The target was a metallopeptidase domain-containing protein from a Candidatus Aenigmatarchaeota archaeon, and the sequence used may be just one domain of it. Its binding site consisted mostly of loops, with a little strand surface and an acidic stretch near the C-terminus.

Target sequence: MNFFEQEFAKADDFTKLFDLVKLCVNEVLGRSRAGIMLGLSPLGTSPQGFIGAYHQLGSNLIVLNESLLQRIGRQRPELLKHHVFHLLLHEYVHSLGIVDEQSTRLLTEAVTEKVFGPEHILSMVAKNFEKYLPDLRHAPADFQPPEQAHITLLDSFGQEDVGYIG

The starting design, an 85-residue minibinder: MSLKEIVKKLMKKYQKEFSKLSEKERLKSLQNPPIYKIDFGGNILYISLIQDPNKDIVYANVYKPDGSGVFLAKLDKGKLKIKEQ

The two are predicted to dock like this:
């Protein structure tokens, strides 16, 4: 088991998982962006479509849709970490200044495949996320969250208000 | 003045400014968090500030122009915690 697979298996919270996302991107692309914090927000899961995460261009925040994570945790808990990795990777690539959705998707797939191999579950999720979550949409760069939605920030100083991954 | 003291002063200033915002303005401020550019000893650094919308806690991310991190700071009820990066 290589270093990246060992670190994926060890990641027991979202901030550690995001640290691994950043290492994967640096390994493949030679790029990094410090200063990004994670948040959770209950943005809903509508059959008409919903977003999994968002990153507003120029911000230092990536927000995961807590409603989606709770849904995956109930239906496919064994894939929760893989889906969160994919969502974080997609938004992190945006944070590097890549605003085109097709380019972001291709880079996300390439990073995942180069690090884990094309047959790995992470690569399958990256290539086929609509198949796994057919109502999922990627947030546009100008996405505005609902005015009443709150954001719970995740920090790396402790486990005070952190979302759990088992 | 040390870098950590400069960052703490900015965090306290932002915390005060944030406390004066309406609830709607606080949610909008998370979409456009302030980023400061400073020159510290001939080195350009960026300091990004994020206020927890639900708690009286401010975070600062200090990083270089190439995107590499220097440290993360948390200010909670006057208590500063630092995590080197």
């Amino acid at each position: 088991m290589n270093f990246f697979e060992q670190e994926f298996a060890k990641a027991d919270d979202f901030t550690k998982l995001f640290d691994l996302v950043k290492l994967c991107v640096n390994e493949v692309l030679g790029r990094s962006r410090a200063g990004i914090m994670l948040g959770l927000s209950p943005l809903g899961t509508s059959p008409q479509g919903f977003i999994g995460a968002y990153h507003q261009l120029g911000s230092n925040l990536i927000v995961l849709n807590e409603s989606l994570l709770q849904r995956i945790g109930r239906q496919r808990p064994e894939l929760l970490k893989h889906h969160v990795f994919h969502l974080l990777l997609h938004e992190y690539v945006h944070s590097l200044g890549i605003v085109d959705e097709q380019s972001t998707r291709l880079l996300t797939e390439a990073v995942t495949e180069k690090v884990f191999g094309p047959e790995h579950i992470l690569s399958m999720v990256a290539k086929n996320f609509e198949k796994y979550l057919p109502d999922l949409r990627h947030a546009p760069a100008d996405f505005q969250p609902p005015e009443q939605a709150h954001i719970t920030l995740l920090d790396s100083f402790g486990q005070e208000d952190v979302g759990y991954i088992g | 003045m040390s870098l950590k003291e400069i960052v703490k002063k900015l965090m306290k200033k932002y915390q005060k400014e944030f406390s004066k915002l309406s609830e709607k303005e606080r949610l909008k401020s998370l979409q456009n968090p302030p980023i400061y550019k400073i020159d510290f000893g001939g080195n350009i650094l960026y300091i990004s500030l994020i206020q927890d919308p639900n708690k009286d806690i401010v975070y600062a991310n200090v990083y270089k122009p190439d995107g590499s991190g220097v440290f993360l700071a948390k200010l909670d009820k006057g208590k500063l915690k630092i995590k080197e990066q």

At the outset, the binder's strands lay against the target's Ala34, Gly35, Met37, Asn60, Leu153 and Phe157, while its second helix reached the target's Gln56, Glu147 and Ile151. All structures and effects on binding described here came from computer modelling, and none was measured. Each mutant was made from, and compared with, the best design so far, called the incumbent.

## Mutant 1: L72K

The swap L72K was predicted to bind better and became the incumbent. On the binder's fourth strand, Leu72 had rested against the target's Phe157. Lysine kept that contact and added a hydrogen bond to the target's Ser156. Its hydrocarbon stem and polar tip probably suited a spot where an aromatic ring adjoined a hydroxyl.

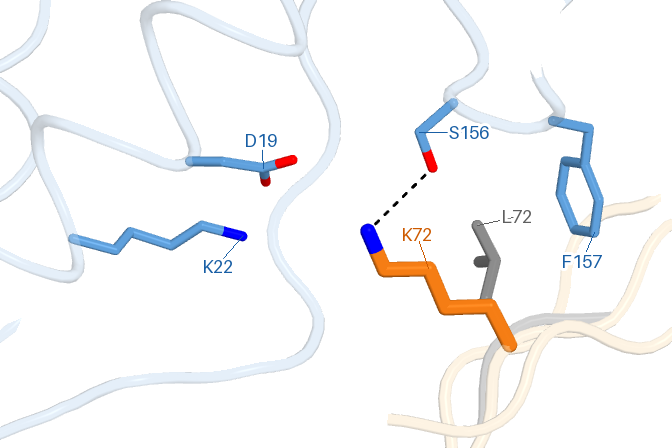
L72K beside the target's Ser156 and Phe157, with the old side chain gray, the new one orange and target residues blue. Only one of the repeated predictions is pictured each time, with dashes for its possible hydrogen bonds; some don't hold up in repeat predictions, and the text doesn't count them.

## Mutant 2: L27A, S48F, A73D

Together, L27A, S48F and A73D came out far behind in the prediction and were dropped. The binder's Ser48, on the second strand, had hydrogen-bonded to the target's Asn60, whereas Leu27 and Ala73 had only grazed the target. The mutant could not be placed reliably. Crowding by phenylalanine was one possible cause, but no swap was tested alone.

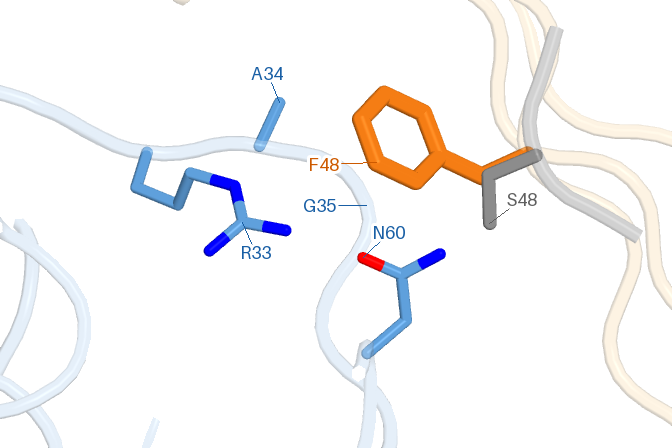
S48F laid onto the earlier pose, near the target's Gly35 and Asn60.

## Mutant 3: L30V

L30V was computed to be strongly favorable and was carried forward. On the binder's second helix, valine touched the target's Ile151 just as leucine had. Nearby, the binder's Gln31 moved from the target's Gln56 to Pro145, and its Tyr63 gained contact with the target's Arg33. A shorter side chain may have let the binder settle differently, though the contacts did not explain so large a gain.

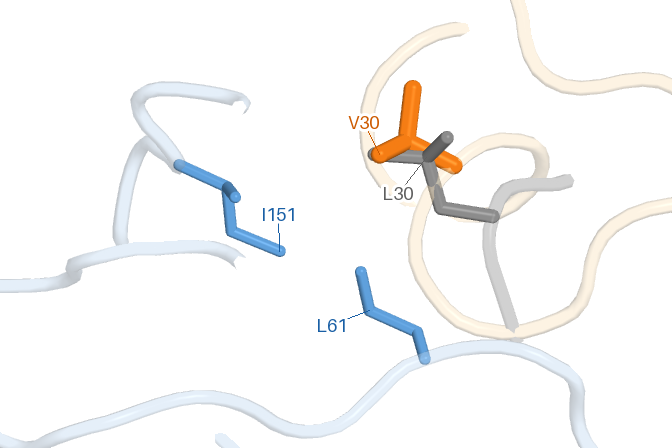
L30V with the target's Leu61 and Ile151.

## Mutant 4: Y63D, K79Q, K81E

The mutant carrying Y63D, K79Q and K81E was predicted to bind far worse, so the incumbent stayed. Aspartate at binder position 63 hydrogen-bonded to the backbone of the target's Gly35 but gave up tyrosine's contact with Arg33. On the fifth strand, Gln79 lost a faint contact with the target's Tyr164, and Glu81 kept the target's Phe157 but lost Asp161 and Val162. Removing positive charge near this acidic stretch plausibly contributed.

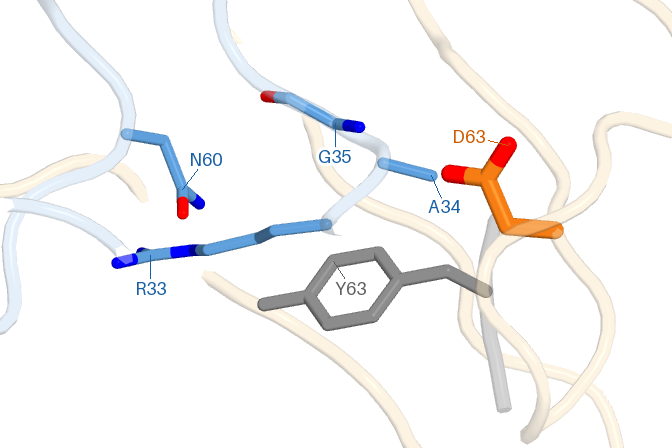
Y63D with the target's Arg33, Ala34 and Gly35.

## Mutant 5: Q31L

Q31L fell far behind in the prediction and was discarded. The binder's helical Gln31 had lain against the target's Pro145, and with leucine no dependable bound arrangement emerged. The position may have needed a polar or less branched side chain, although the old contact alone did not account for the loss.

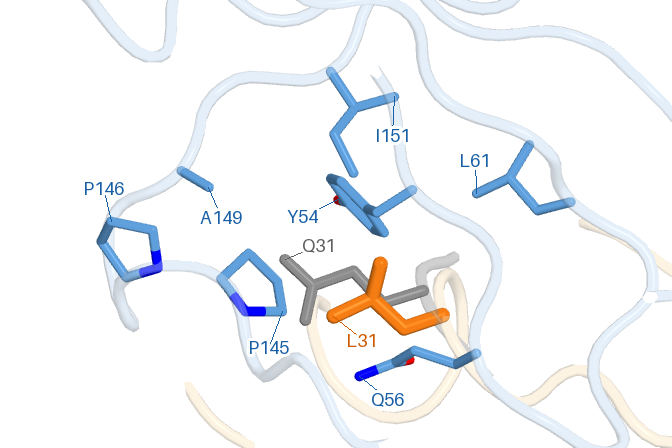
Q31L among the target's Tyr54, Gln56, Pro145 and Ile151.

## Mutant 6: K72I

K72I was computed to be strongly unfavorable and was not kept. Isoleucine still met the target's Phe157 but could not reproduce lysine's hydrogen bonding to the side chain and backbone of Ser156. As with the original leucine, hydrophobic contact alone seemed to serve this position less well.

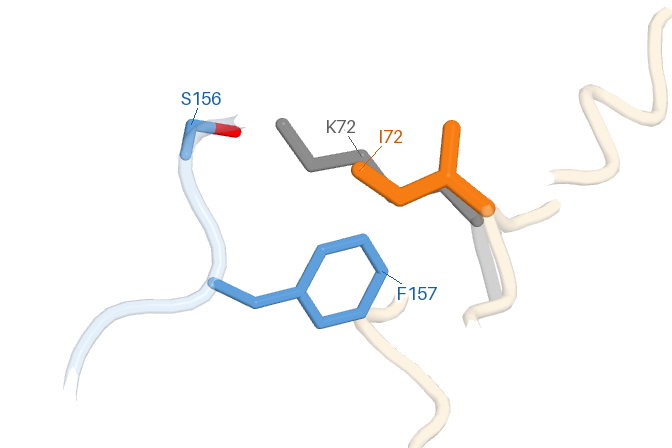
K72I next to the target's Ser156 and Phe157.

## Mutant 7: V30H, G67A, A73V

With V30H, G67A and A73V, predicted binding was much worse, and the incumbent held. The binder's His30 touched the target's Leu61 instead of Ile151, and its Val73 reached the target's Ile165. In a binder loop, Gly67 had formed a backbone-to-backbone hydrogen bond with the target's Ala34; alanine lost it and leaned on the neighboring Arg33. The damage could not be assigned to any one swap.

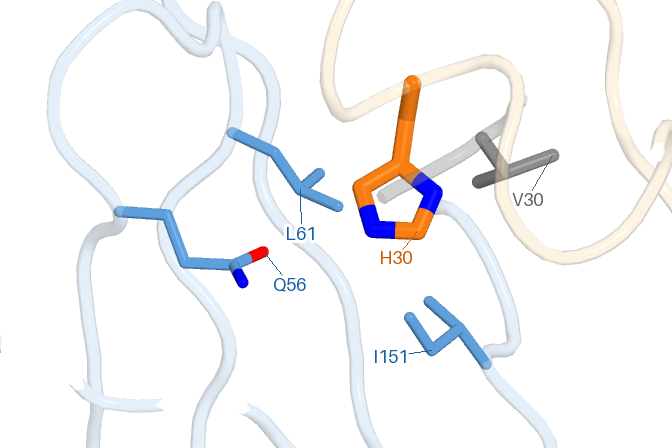
V30H with the target's Gln56, Leu61 and Ile151.

## Mutant 8: P33N, S48P, Q85E

The combination of P33N, S48P and Q85E came out ahead in the prediction, and all three swaps entered the incumbent. The binder's loop residue Pro33 had lacked a stable partner, whereas asparagine hydrogen-bonded to the backbone and side chain of the target's Asn60. The binder's Pro48 stayed against that residue without serine's hydrogen bond, and Glu85 only brushed the target's Ala34. An amide can both donate and accept hydrogen bonds, so Asn33 may have offset what serine had supplied, but its share was not isolated.

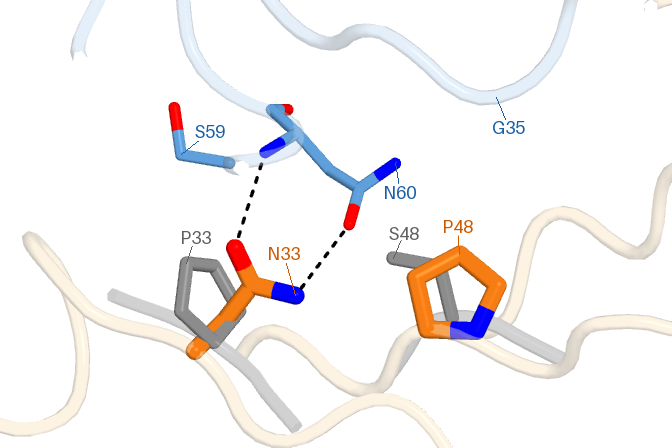
S48P and P33N around the target's Gly35, Ser59 and Asn60.

## Mutant 9: G67H

On its own, G67H was predicted to bind far worse and was set aside. Histidine lay against the target's Arg33 and hydrogen-bonded to it, but the backbone bond to the target's Ala34 disappeared. The binder shifted, and its Tyr59 came off the target's Phe157. New side-chain contacts apparently could not replace the backbone pairing.

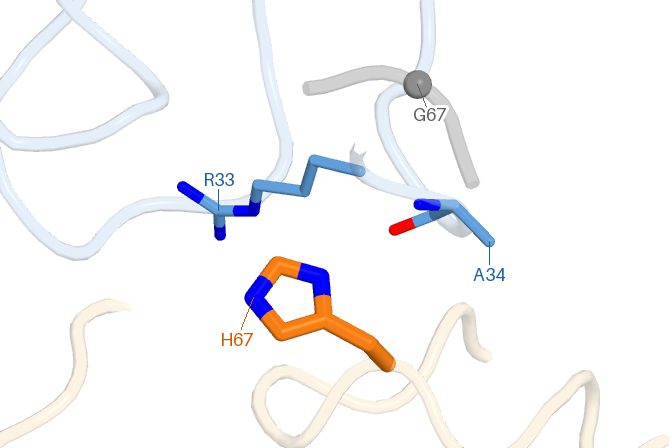
G67H by the target's Arg33 and Ala34, with the old binder laid onto the new pose.

## Mutant 10: Y63F, D66N, K72N

Y63F, D66N and K72N were jointly computed to be very unfavorable, leaving the incumbent in place. The binder's Tyr63 had covered the target's Arg33 through Gly35 and hydrogen-bonded to Arg33, which phenylalanine, lacking the hydroxyl, scarcely reached. Binder position 72 moved from the target's Phe157 to Tyr164, while loop position 66 remained marginal. Because the whole binder moved, individual causes were hard to separate.

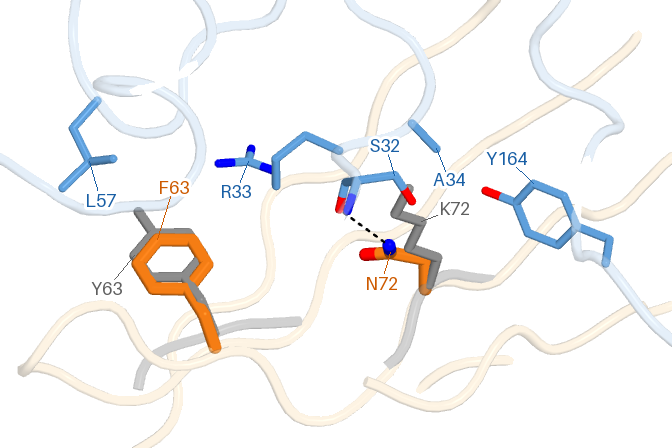
Y63F and K72N with the target's Arg33, Ala34 and Tyr164, the old binder laid onto the new pose.

## Mutant 11: N54Y, N61H, G67L

The set N54Y, N61H and G67L came out about level in the prediction and was not adopted. The binder's new Tyr54 hydrogen-bonded to the target's His150 and the backbone of Ile151, and its His61 to the backbone of the target's Gly35. Leu67 preserved the backbone bond to the target's Ala34, showing that this bond did not require glycine. However, the binder's Tyr63 lost its hold on the target's Arg33, so gains and losses may have cancelled.

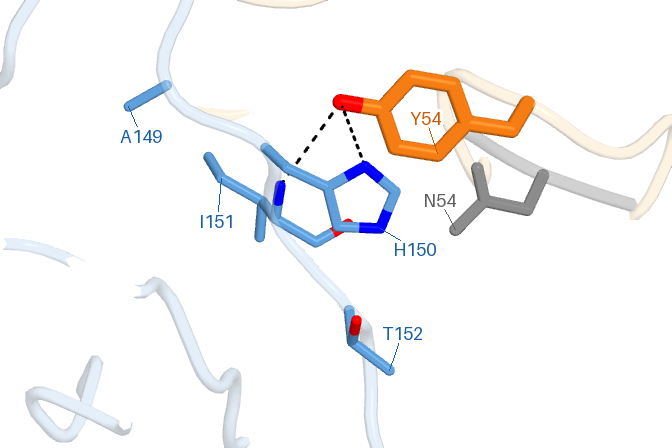
N54Y alongside the target's His150 and Ile151.

## Mutant 12: N61F

N61F was predicted to bind better and took over as the incumbent. On the binder's third strand, Asn61 had touched only the target's Gly35, while phenylalanine extended to Met37 as well. A flat ring can lie close over glycine and against methionine's flexible, nonpolar side chain. That fit probably outweighed the loss of a salt bridge between the binder's Lys24 and the target's Glu147.

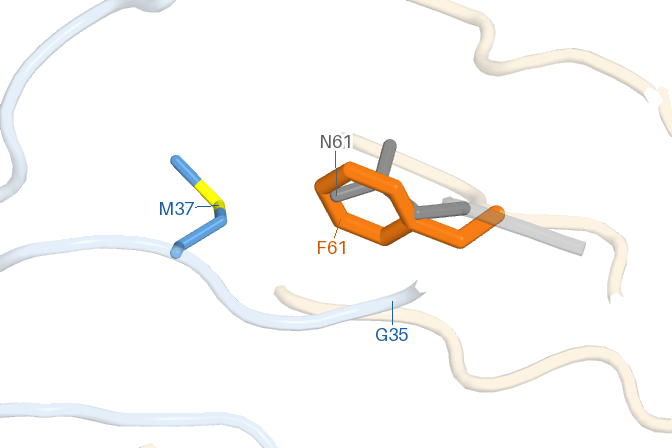
N61F with the target's Gly35 and Met37.

## Mutant 13: K74I, K79M, L80S

The prediction put K74I, K79M and L80S far behind, and they were rejected. The binder's Lys74 had formed a salt bridge with the target's Asp155 and touched Phe157. Its Lys79 had rested on the target's Tyr164, which Leu80 only skimmed. The mutant had no trustworthy placement, so the missing charge pair remained a plausible but unproven cause.

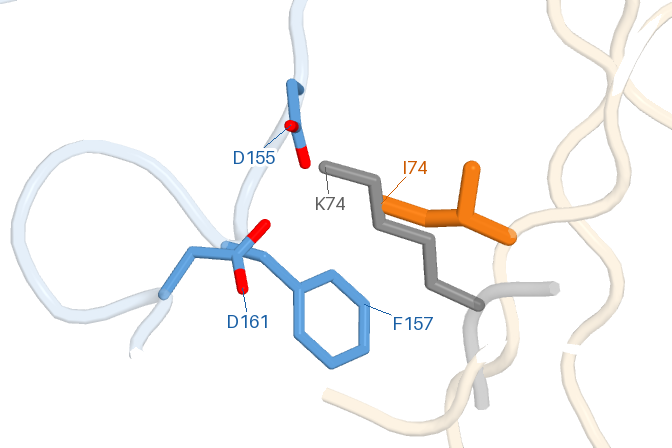
K74I laid onto the earlier pose, near the target's Asp155, Phe157 and Asp161.

## Mutant 14: G67D, K72Y, K81M

Combining G67D, K72Y and K81M was computed to be highly unfavorable, and the incumbent remained. The binder's Asp67 lost the backbone bond to the target's Ala34. Tyr72 exchanged a hydrogen bond with the target's Ser156 for one with the Gly35 backbone, and Met81 forfeited lysine's salt bridge to the target's Asp161. Both still touched the target's Phe157, suggesting that contact with this ring was not sufficient.

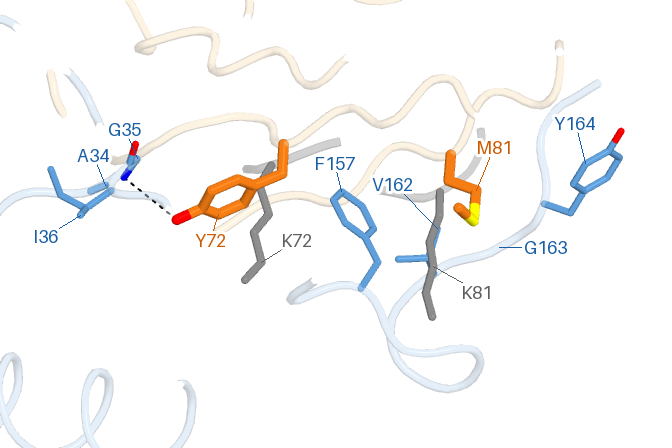
K81M and K72Y among the target's Gly35, Phe157 and Val162.

## Mutant 15: F61P, K74P, L80Y

A mutant with F61P, K74P and L80Y was predicted to bind much worse and went no further. It could not be positioned with any certainty. The swaps removed the ring lying on the target's Gly35 and Met37 and the charge paired with Asp155, while binder position 80 had hardly taken part. Proline lacks a backbone NH, so it may also have disturbed the binder's third and fourth strands.

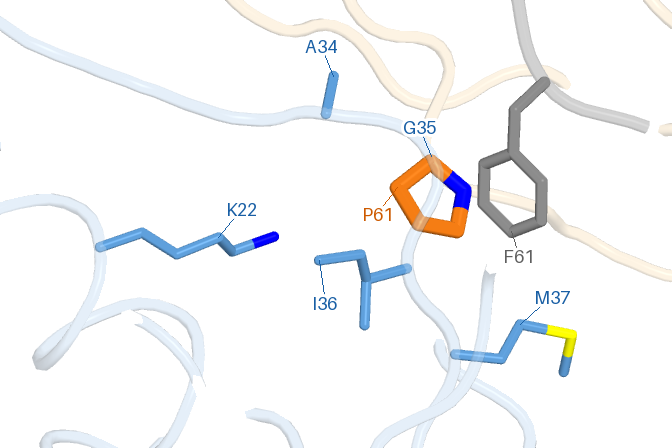
F61P laid onto the earlier pose, near the target's Gly35 and Met37.

## Mutant 16: K72R, K79E, L80F

K72R, K79E and L80F came out far behind in the prediction and were not retained. The binder's Arg72 preserved lysine's contacts with the target's Ser156 and Phe157 but brought its positive charge close to the target's Lys22. Neither Glu79 nor Phe80 of the binder held on to the target's Tyr164. Charge repulsion, the lost contact, or both could have been responsible.

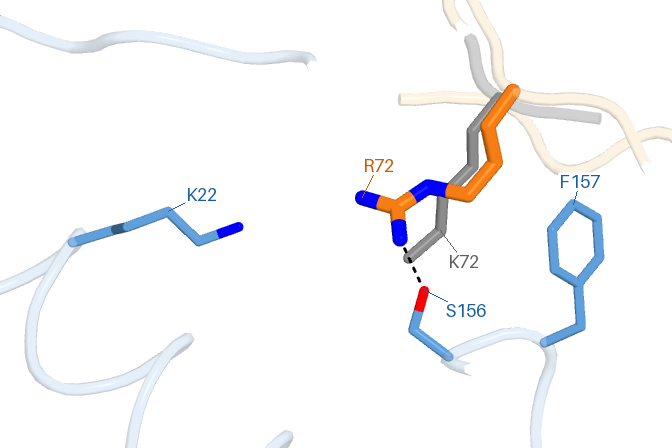
K72R with the target's Lys22, Ser156 and Phe157.

## The final design

The best design overall was mutant 12, which carried L30V, P33N, S48P, N61F, K72 from the swap L72K, and Q85E. It was predicted to bind far better than the starting design, and its interface was modelled with confidence.

Final sequence: MSLKEIVKKLMKKYQKEFSKLSEKERLKSVQNNPIYKIDFGGNILYIPLIQDPNKDIVYAFVYKPDGSGVFKAKLDKGKLKIKEE

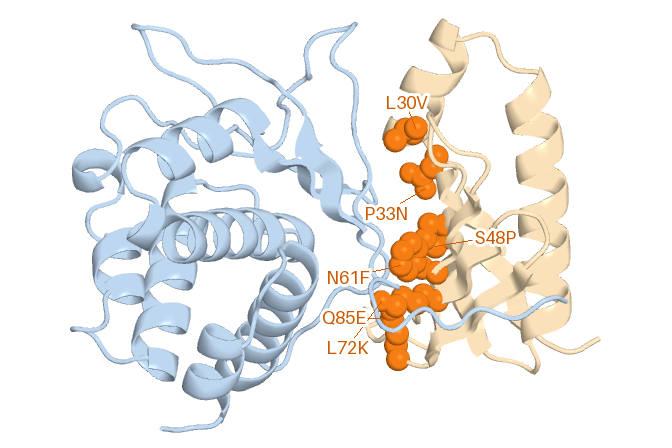
The whole final complex, with the target pale blue, the binder pale orange and side chains that differ from the start as orange spheres.

The predictions favored a binder that surrounded the target's Phe157 with long, positively charged side chains. The binder's Lys72, Lys74, Lys81 and Lys83 all touched that ring while pairing with the target's Ser156, Asp155, Asp161 and Glu160, respectively. They also favored aromatic residues at binder positions 59, 61 and 63 over the target's stretch from Arg33 to Met37, and a loop at binder position 67 that kept its backbone bond to the target's Ala34. The binder's second helix did best with a small valine at 30 and glutamine at 31, and its Asn33 and Pro48, tested only as part of a group, suited the target's Asn60.

Among single swaps, the predictions argued against a purely hydrophobic residue at binder position 72, leucine at 31 and histidine at 67. Less directly, the combined mutants argued against replacing the binder's Tyr63, putting proline into its third and fourth strands, or stripping away the lysines that faced the target's acidic tail.